The target was a SiaC family regulatory phosphoprotein domain-containing protein from Cytophagales.

Target sequence (possibly one domain, residues cited without a prefix): MNDLSIKGYACSPTVYFNDQTGELTLDGEYYQEYDVAFFKPVYDWLDGYLRKKGRKITVNLKLSHLNSSARRRIDQILECLQDYHTSHKGKVMVKWFYFDTDTKEEGIELAETFNNLPIHVLPV

Starting antibody Fv (heavy chain H:, light chain L:, each numbered sequentially): VH: EVKLEESGGGLVQPGGSMKLSCVASRFIFYNFRLNWVRQSPEKGLEWVAQIKDKDEGYATHYAESVKGRFTISRDDSKSSVYLQMNNLRAEDTGIYYCTGIVKSNWGQGTLVTVSA VL: DIVMTQAAPSVPVTPGESVSISCRSSKSNTSRSGDIKLYWFLQRPGQSPQLLIYRASNRKSGVPDRFSGSGSGTAFTLRISRVEAEDVGVYYCMQSQQDPSTFGAGTKLELK

The predicted pose of the binder on its target:
């Protein structure tokens, strides 16, 4: 399969998922409502990518201004990654990057919610 | 799989002291704000204390019912959180758990019984 | 502190029935971003609490799909369709919107 590349807009992040390195990045603000056209390619790529065992995946999340819809989408991504990791199909590491108190709080909550993933909450 | 193991509970007389420990494994410990939550038949699940992370200055917060008597602390190098309990009262009896803020994982708990 | 109220202390149920467990908060659990920090736990007899539902409506991995959460603002519901014997225990709601996190008193699900 090929890399996934989606250029970000004002309310949706830039997405770059590298098939060969396993480095998956979402970067930017994410508060788009009714985001099926944006999210479906992202999730479909990931679902297809995770069919192969033995992958070593690093996820970089540089997200801010998440609304409830966007947060639900991130939860969906992290759920499938956690299942992949805990079922021993492959290895996943997640990096959440924060630049203020609000983004740090969001990262901590994500790390606790998905505490069977190694989620590092890191300053930018 | 994340694992939380509480210890240090037991029987103690009113006015006594006890220190609880909790060790976390397979856990990015320094990310988390750590809490003690206790459970009794009369009050159910009740938050007791929280300690924040290093970047937050390890700030501590306590339930009013335990303020001045209990002290929470942590040692990130040992992936451990502690609860020093002084001047114990009968109403402090219960099972004590350590958790994060979401409380997605719970250990077995450690039983504290304060009885004359 | 935010008070969490579970009005029913127990609910008797026949296996195969569906039930709903209610939880109300004294203050809205919806943030400005629409984030809902409301959680549901099950404590089976002799066990520690376990997380079932996070952020009002999301099932934790491994939780059967007969469990579902709904609600917003101050009123929340946990629904269990086709109750099974292993669903017996005490169900707690918890808010994490405001420190300190606070729990409801619990609702005990009992088989008739």

All structures and shifts in binding described here were predicted, and none was measured.

The first design combined H:F32M, H:S104D and L:S57A, and ranked far worse than the start. It had no reliable pose. In CDR-H1, H:F32 had rested against A111 and E112 on a target helix, while H:S104 in CDR-H3 had hydrogen-bonded to N115 and the E112 backbone. L:S57 had only grazed R72. Aspartate near acidic E112 may have been repelled, but the changes could not be separated.

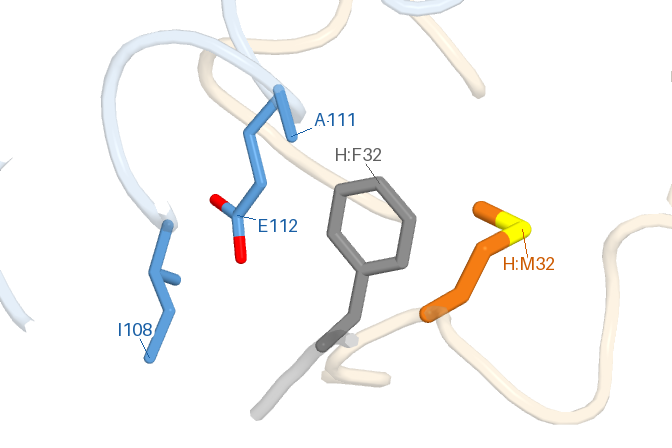
H:F32M overlaid on the starting pose beside I108, A111 and E112, with the old side chain gray, the new one orange and target residues blue. The close-ups each come from a single predicted structure, whose polar contacts are dashed; the description keeps to bonds found in a majority of the models.

With H:N31S and L:Y39R, predicted binding was far weaker. H:N31 of CDR-H1 had hydrogen-bonded to the backbone of I119 and V121 in a target strand, and L:Y39 of CDR-L1 to E109. The complex no longer modelled reliably. Serine may have been too short to reach the strand, though the arginine could also have been responsible.

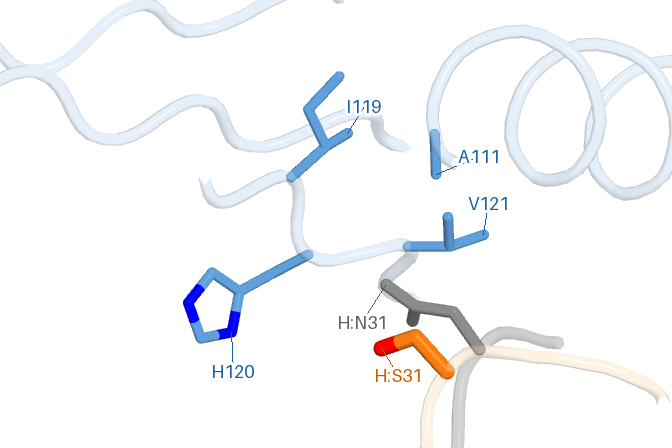
H:N31S with A111, I119, H120 and V121.

The design carrying H:F27N, H:R33N and H:D55Q underperformed the start by a wide margin in silico. H:F27 had been peripheral, but H:R33 had formed a salt bridge with E105, and H:D55 in CDR-H2 had paired with K104 and hydrogen-bonded to Y98. Removing both charges at once may explain why no dependable pose emerged.

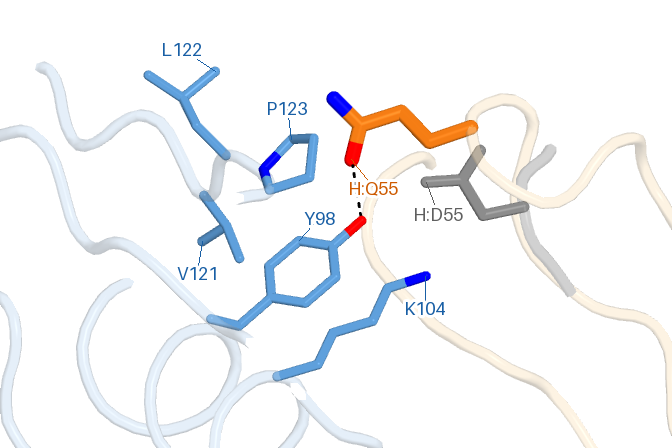
H:D55Q with Y98, K104, V121, L122 and P123.

H:R26L with H:N31R made the modelled interaction much weaker. The binder's placement became uncertain. Since H:R26 had made no consistent target contact, suspicion fell on H:N31R, which replaced the compact amide at the strand with a long, charged side chain.

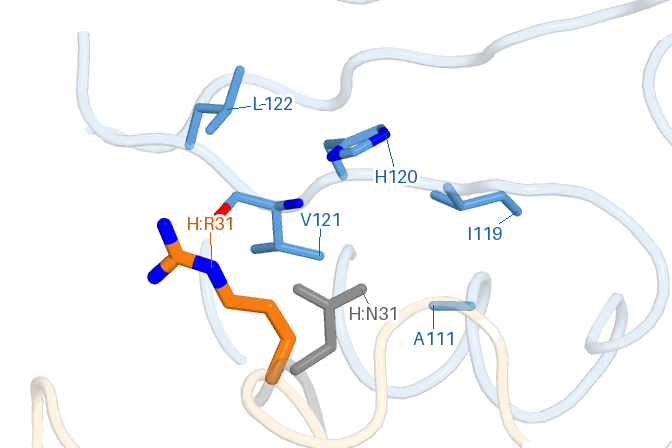
H:N31R with A111 and I119 through L122.

Pairing H:Y30N with H:N31D also ranked far below the start. H:Y30 had hydrogen-bonded to H120, next to the backbone held by H:N31. Aspartate has asparagine's shape but cannot donate a side-chain hydrogen bond, a possible reason for the unresolved pose. The starting design remained the current lead.

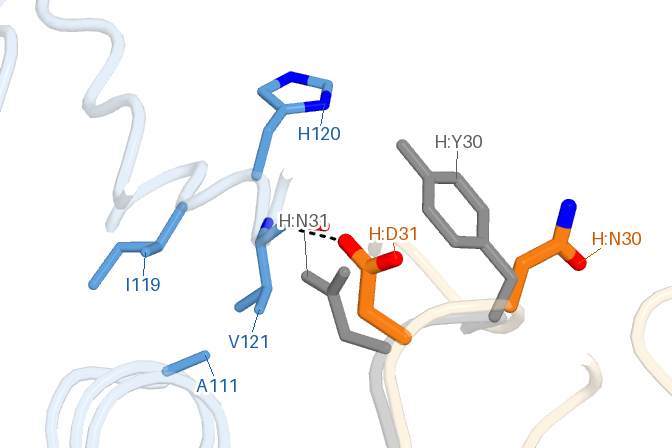
H:N31D and H:Y30N with A111, I119, H120 and V121.

The next design brought H:N31Q, H:E56S and L:N58F, and predicted binding was stronger. H:Q31 retained an amide, the hydrogen bonds to the I119 and V121 backbone, and the packing on V121. In CDR-H2, H:S56 hydrogen-bonded to K104, which the glutamate had scarcely reached. In CDR-L2, L:F58 lay against R71, R72 and D75, where asparagine had made little contact; a flat ring suits the long arginine side chains of this helix.

L:S57 also gained a hydrogen bond to R72, while H:Y30 lost H120, and L:Y54 and L:R55 lost contacts with D75. No single change could be credited, and all three entered the current lead.

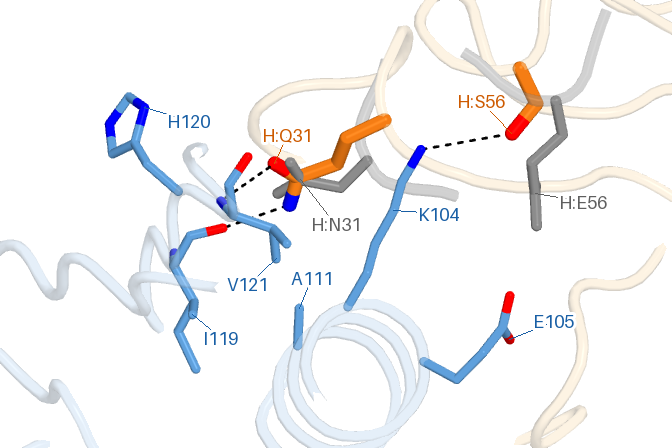
H:N31Q and H:E56S with K104, E105, A111 and I119 through V121.

H:Q31W and H:R33K together ranked far worse than the current lead. No trustworthy pose remained. Lysine kept the positive charge that had paired with E105, whereas tryptophan swapped the strand-binding amide for a bulky ring, making it the likelier cause.

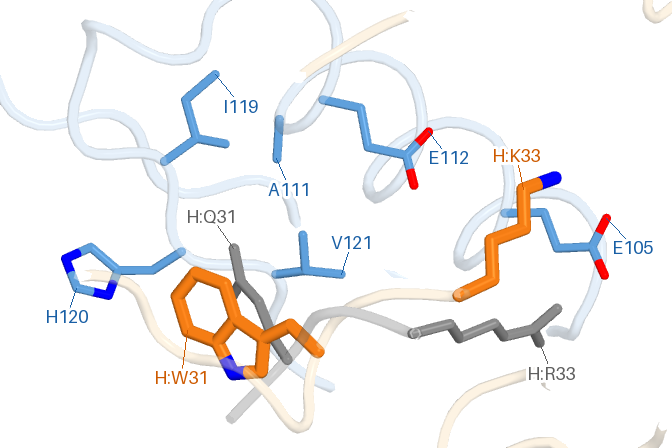
H:Q31W and H:R33K with E105, A111, E112 and I119 through V121.

Predicted binding fell sharply with H:D53N and H:V102I. H:D53 in CDR-H2 had formed a salt bridge with K104, and H:V102 in CDR-H3 had packed against E109 and E112 while its backbone bonded to E112. Neutralizing the aspartate was a plausible cause, but without a credible pose, crowding by isoleucine could not be excluded.

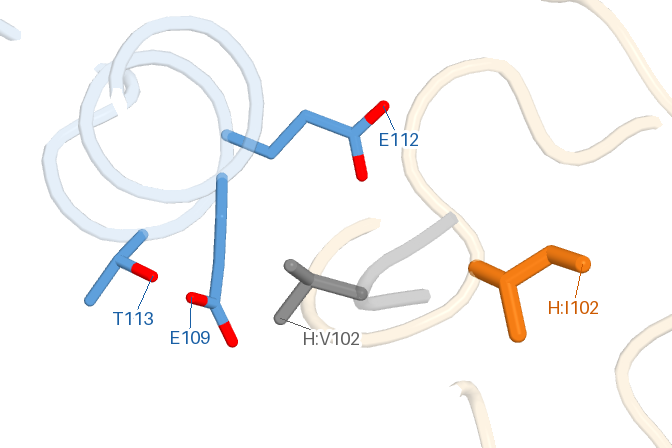
H:V102I overlaid on the earlier pose beside E109, E112 and T113.

A design with H:S104A and L:D35N outperformed the current lead in silico. Alanine packed against E112 where serine had hydrogen-bonded to its backbone. In CDR-L1, L:D35 had sat close to the like-charged E109; neutral L:N35 only brushed it, which probably eased repulsion. L:Y39 and L:R55 lost contacts with E109. Both changes were carried forward, their separate contributions unknown.

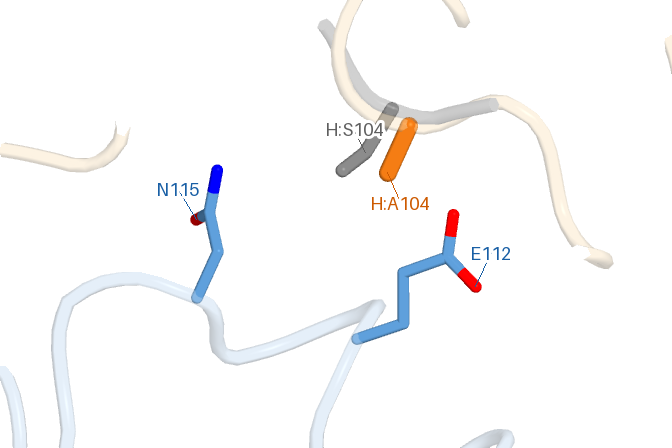
H:S104A with E112 and N115.

H:R33Y alone strengthened the modelled interaction. Arginine had formed a salt bridge with E105, but at the price of lying near positive K104. Tyrosine packed against E105 and I108 instead, suggesting that an uncharged ring better suited this mix of charges and hydrophobic surface. Elsewhere, H:S56 regained a hydrogen bond to K104, H:I101 packed on E105, and L:R55 paired with E106. This design became the current lead.

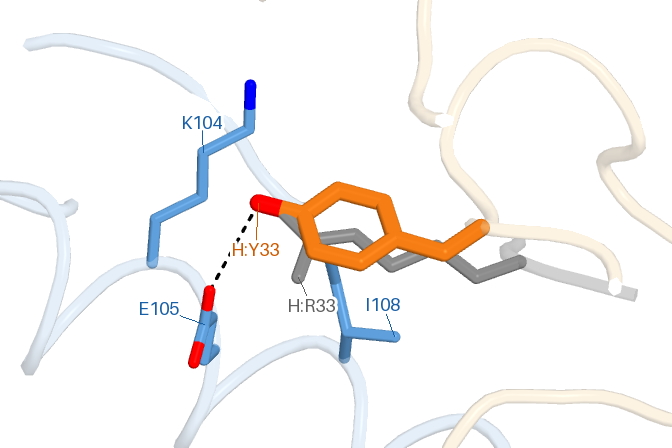
H:R33Y with K104, E105 and I108.

H:I101V plus L:S61I left the ranking essentially unchanged. The smaller valine in CDR-H3 kept its backbone hydrogen bond to E112 but gave up packing on E105, I108 and E112, and H:K103 lost its backbone bond to E112. In CDR-L2, L:I61 packed against E79 and F114, where serine had only skimmed Q82. Gains and losses may have cancelled, and neither change was kept.

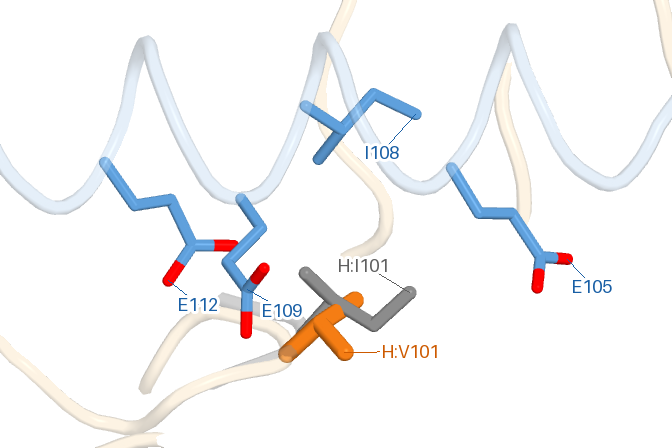
H:I101V with E105, I108, E109 and E112.

The combination of H:S56Q, H:I101N and L:F58R ranked worse. H:Q56 lost the hydrogen bond to K104. H:N101 kept the E112 backbone-mediated bond but packed only on I108, and H:Y33 lost its packing on E105 and I108. L:R58 formed a salt bridge with E106, yet brought positive charge beside R71 and no longer covered R72 or D75. The added charge pairs, including H:D55 with K104, apparently did not repay these losses.

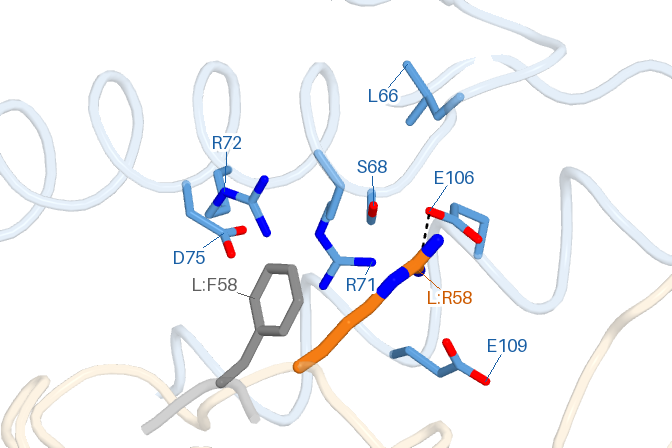
L:F58R with L66, S68, R71, R72, D75, E106 and E109.

H:Q31R by itself made predicted binding far weaker. With the amide that had bonded to I119 and V121 gone, the model found no convincing pose. This isolated the substitution and supported the idea that arginine was too long, or wrongly charged, for the site along the strand.

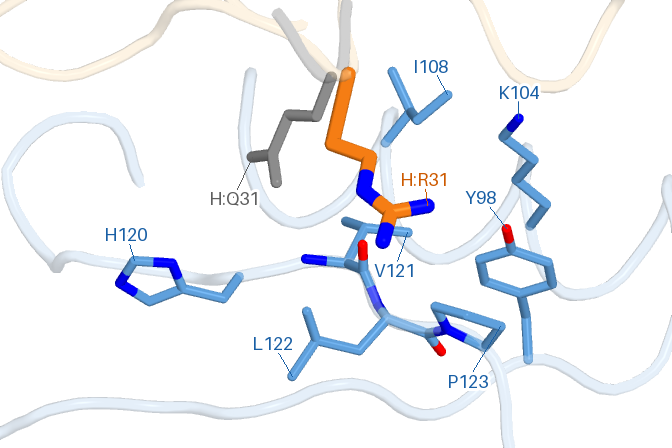
H:Q31R overlaid on the earlier pose beside Y98, K104, I108 and H120 through P123.

In silico, H:Q31K with H:D55P badly underperformed the current lead. Again the pose was undetermined. H:D55 had by then been only loosely near Y98 and K104, so losing the H:Q31 amide seemed the more likely cause, although proline could have distorted CDR-H2.

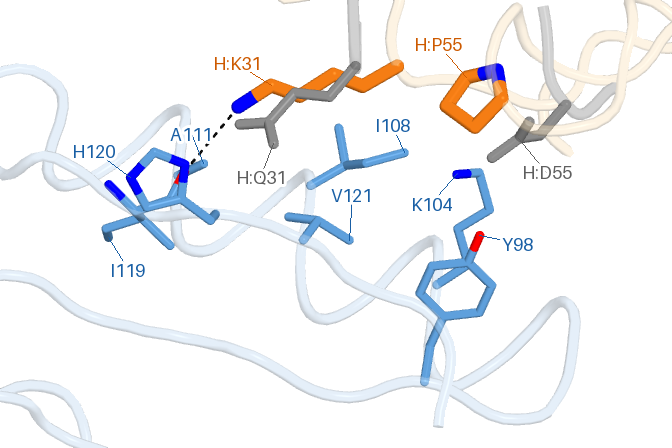
H:Q31K and H:D55P with Y98, K104, I108, A111 and I119 through V121.

The modelled interaction weakened with H:S56I, L:R55K and L:F58W. Isoleucine could not reproduce serine's hydrogen bond to K104. In CDR-L2, L:K55 kept the salt bridge to E106 but lost the one to E109, and stayed near like-charged R71. L:W58 packed on S68 and R71, leaving R72 and D75, so the larger ring may have fitted that patch less well. L:S57 lost its bond to R72, and H:K103 and H:A104 lost contacts with E112. H:D55 re-engaged Y98 and K104, evidently without compensating.

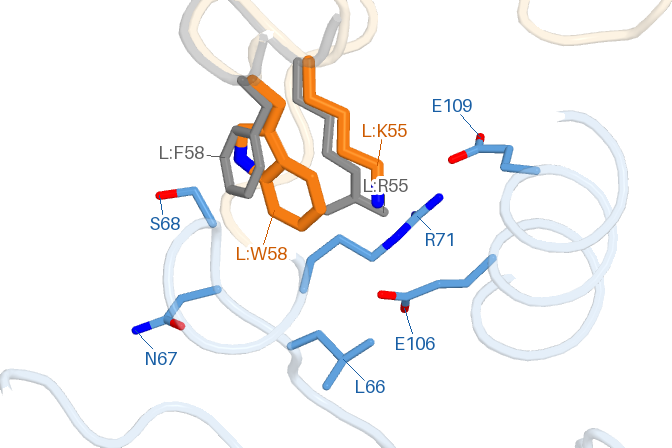
L:F58W and L:R55K, with the old binder overlaid on the new pose, beside L66, N67, S68, R71, E106 and E109.

H:K103G together with L:K60Y ranked better. In CDR-H3, glycine preserved the backbone hydrogen bond to E112, so the lysine side chain was not needed for it. H:A104 added its own backbone bond to E112, perhaps because the loop could settle more freely, and H:I101 exchanged packing on E105 for E109. In CDR-L2, L:Y60 rested against T113, which lysine had hardly contacted. Either change could have supplied the gain, and both joined the current lead.

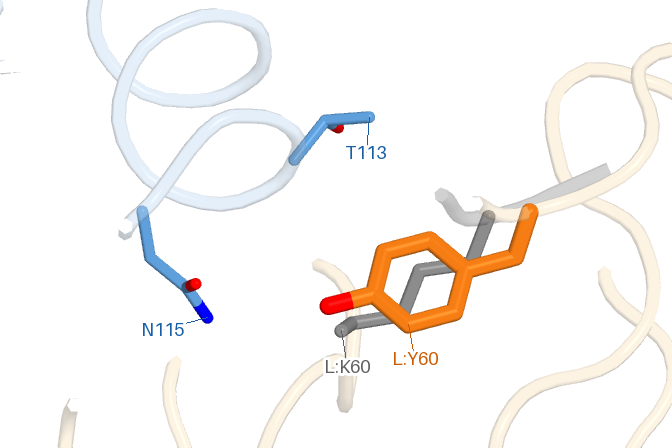
L:K60Y with T113 and N115.

With H:D55E and H:V102I, predicted binding stayed about level. The longer glutamate reached K104 for a salt bridge, and isoleucine added packing on T113 while retaining valine's contacts with E109 and E112. The contacts did not explain the lack of gain, and neither change was kept. Tolerance of H:V102I here pointed to H:D53N in the earlier pairing, although the background had since changed.

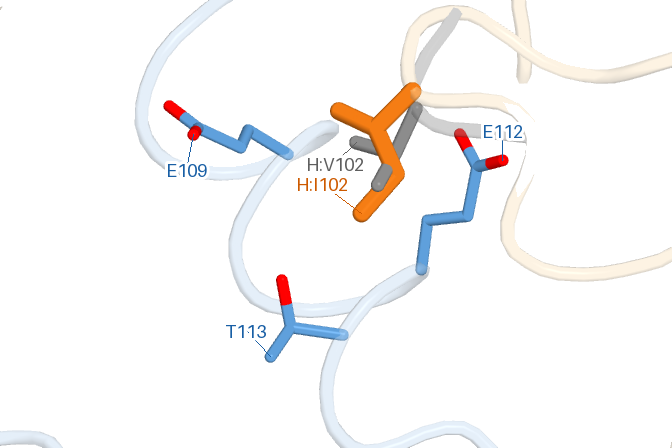
H:V102I with E109, E112 and T113.

The best design overall carried H:N31Q, H:R33Y, H:E56S, H:K103G, H:S104A, L:D35N, L:N58F and L:K60Y. It ranked far better than the start, with a confidently predicted interface.

Final sequence: VH: EVKLEESGGGLVQPGGSMKLSCVASRFIFYQFYLNWVRQSPEKGLEWVAQIKDKDSGYATHYAESVKGRFTISRDDSKSSVYLQMNNLRAEDTGIYYCTGIVGANWGQGTLVTVSA VL: DIVMTQAAPSVPVTPGESVSISCRSSKSNTSRSGNIKLYWFLQRPGQSPQLLIYRASFRYSGVPDRFSGSGSGTAFTLRISRVEAEDVGVYYCMQSQQDPSTFGAGTKLELK

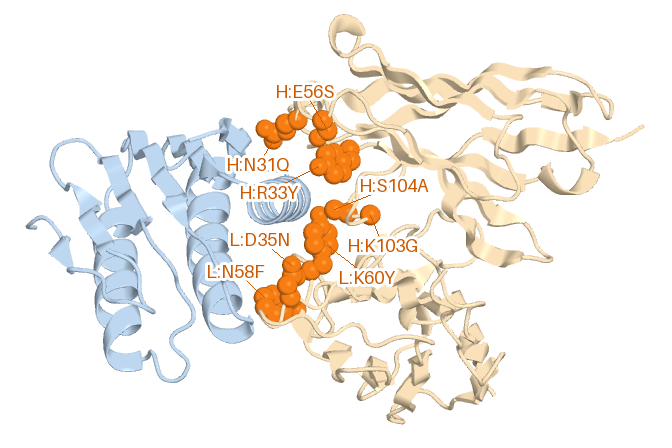
The whole final complex, with the target pale blue, the binder pale orange and side chains that differ from the start as orange spheres.

Against this target, the predictions favored an amide, asparagine or glutamine, at H:31 to hydrogen-bond with the backbone of I119 and V121. Every design with another residue there lost its pose, though only arginine was tested alone. Along the helix from K104 to T113, they favored aromatic packing from H:F32 and H:Y33, with H:D53 and the small, polar H:S56 engaging K104. CDR-H3 held E112 through its backbone, with hydrophobic residues at H:101 and H:102 and small ones at H:103 and H:104.

On the light chain, the favored designs placed phenylalanine at L:58 against R71, R72 and D75, tyrosine at L:60 against T113, and a neutral residue at L:35 near E109. The predictions argued for avoiding like charges beside K104 and E109, and, from combined changes only, for avoiding neutralization of H:D53, acid at H:104, and arginine or tryptophan at L:58. Extra salt bridges did not reliably help, and the clearest single gain came from trading one for aromatic packing.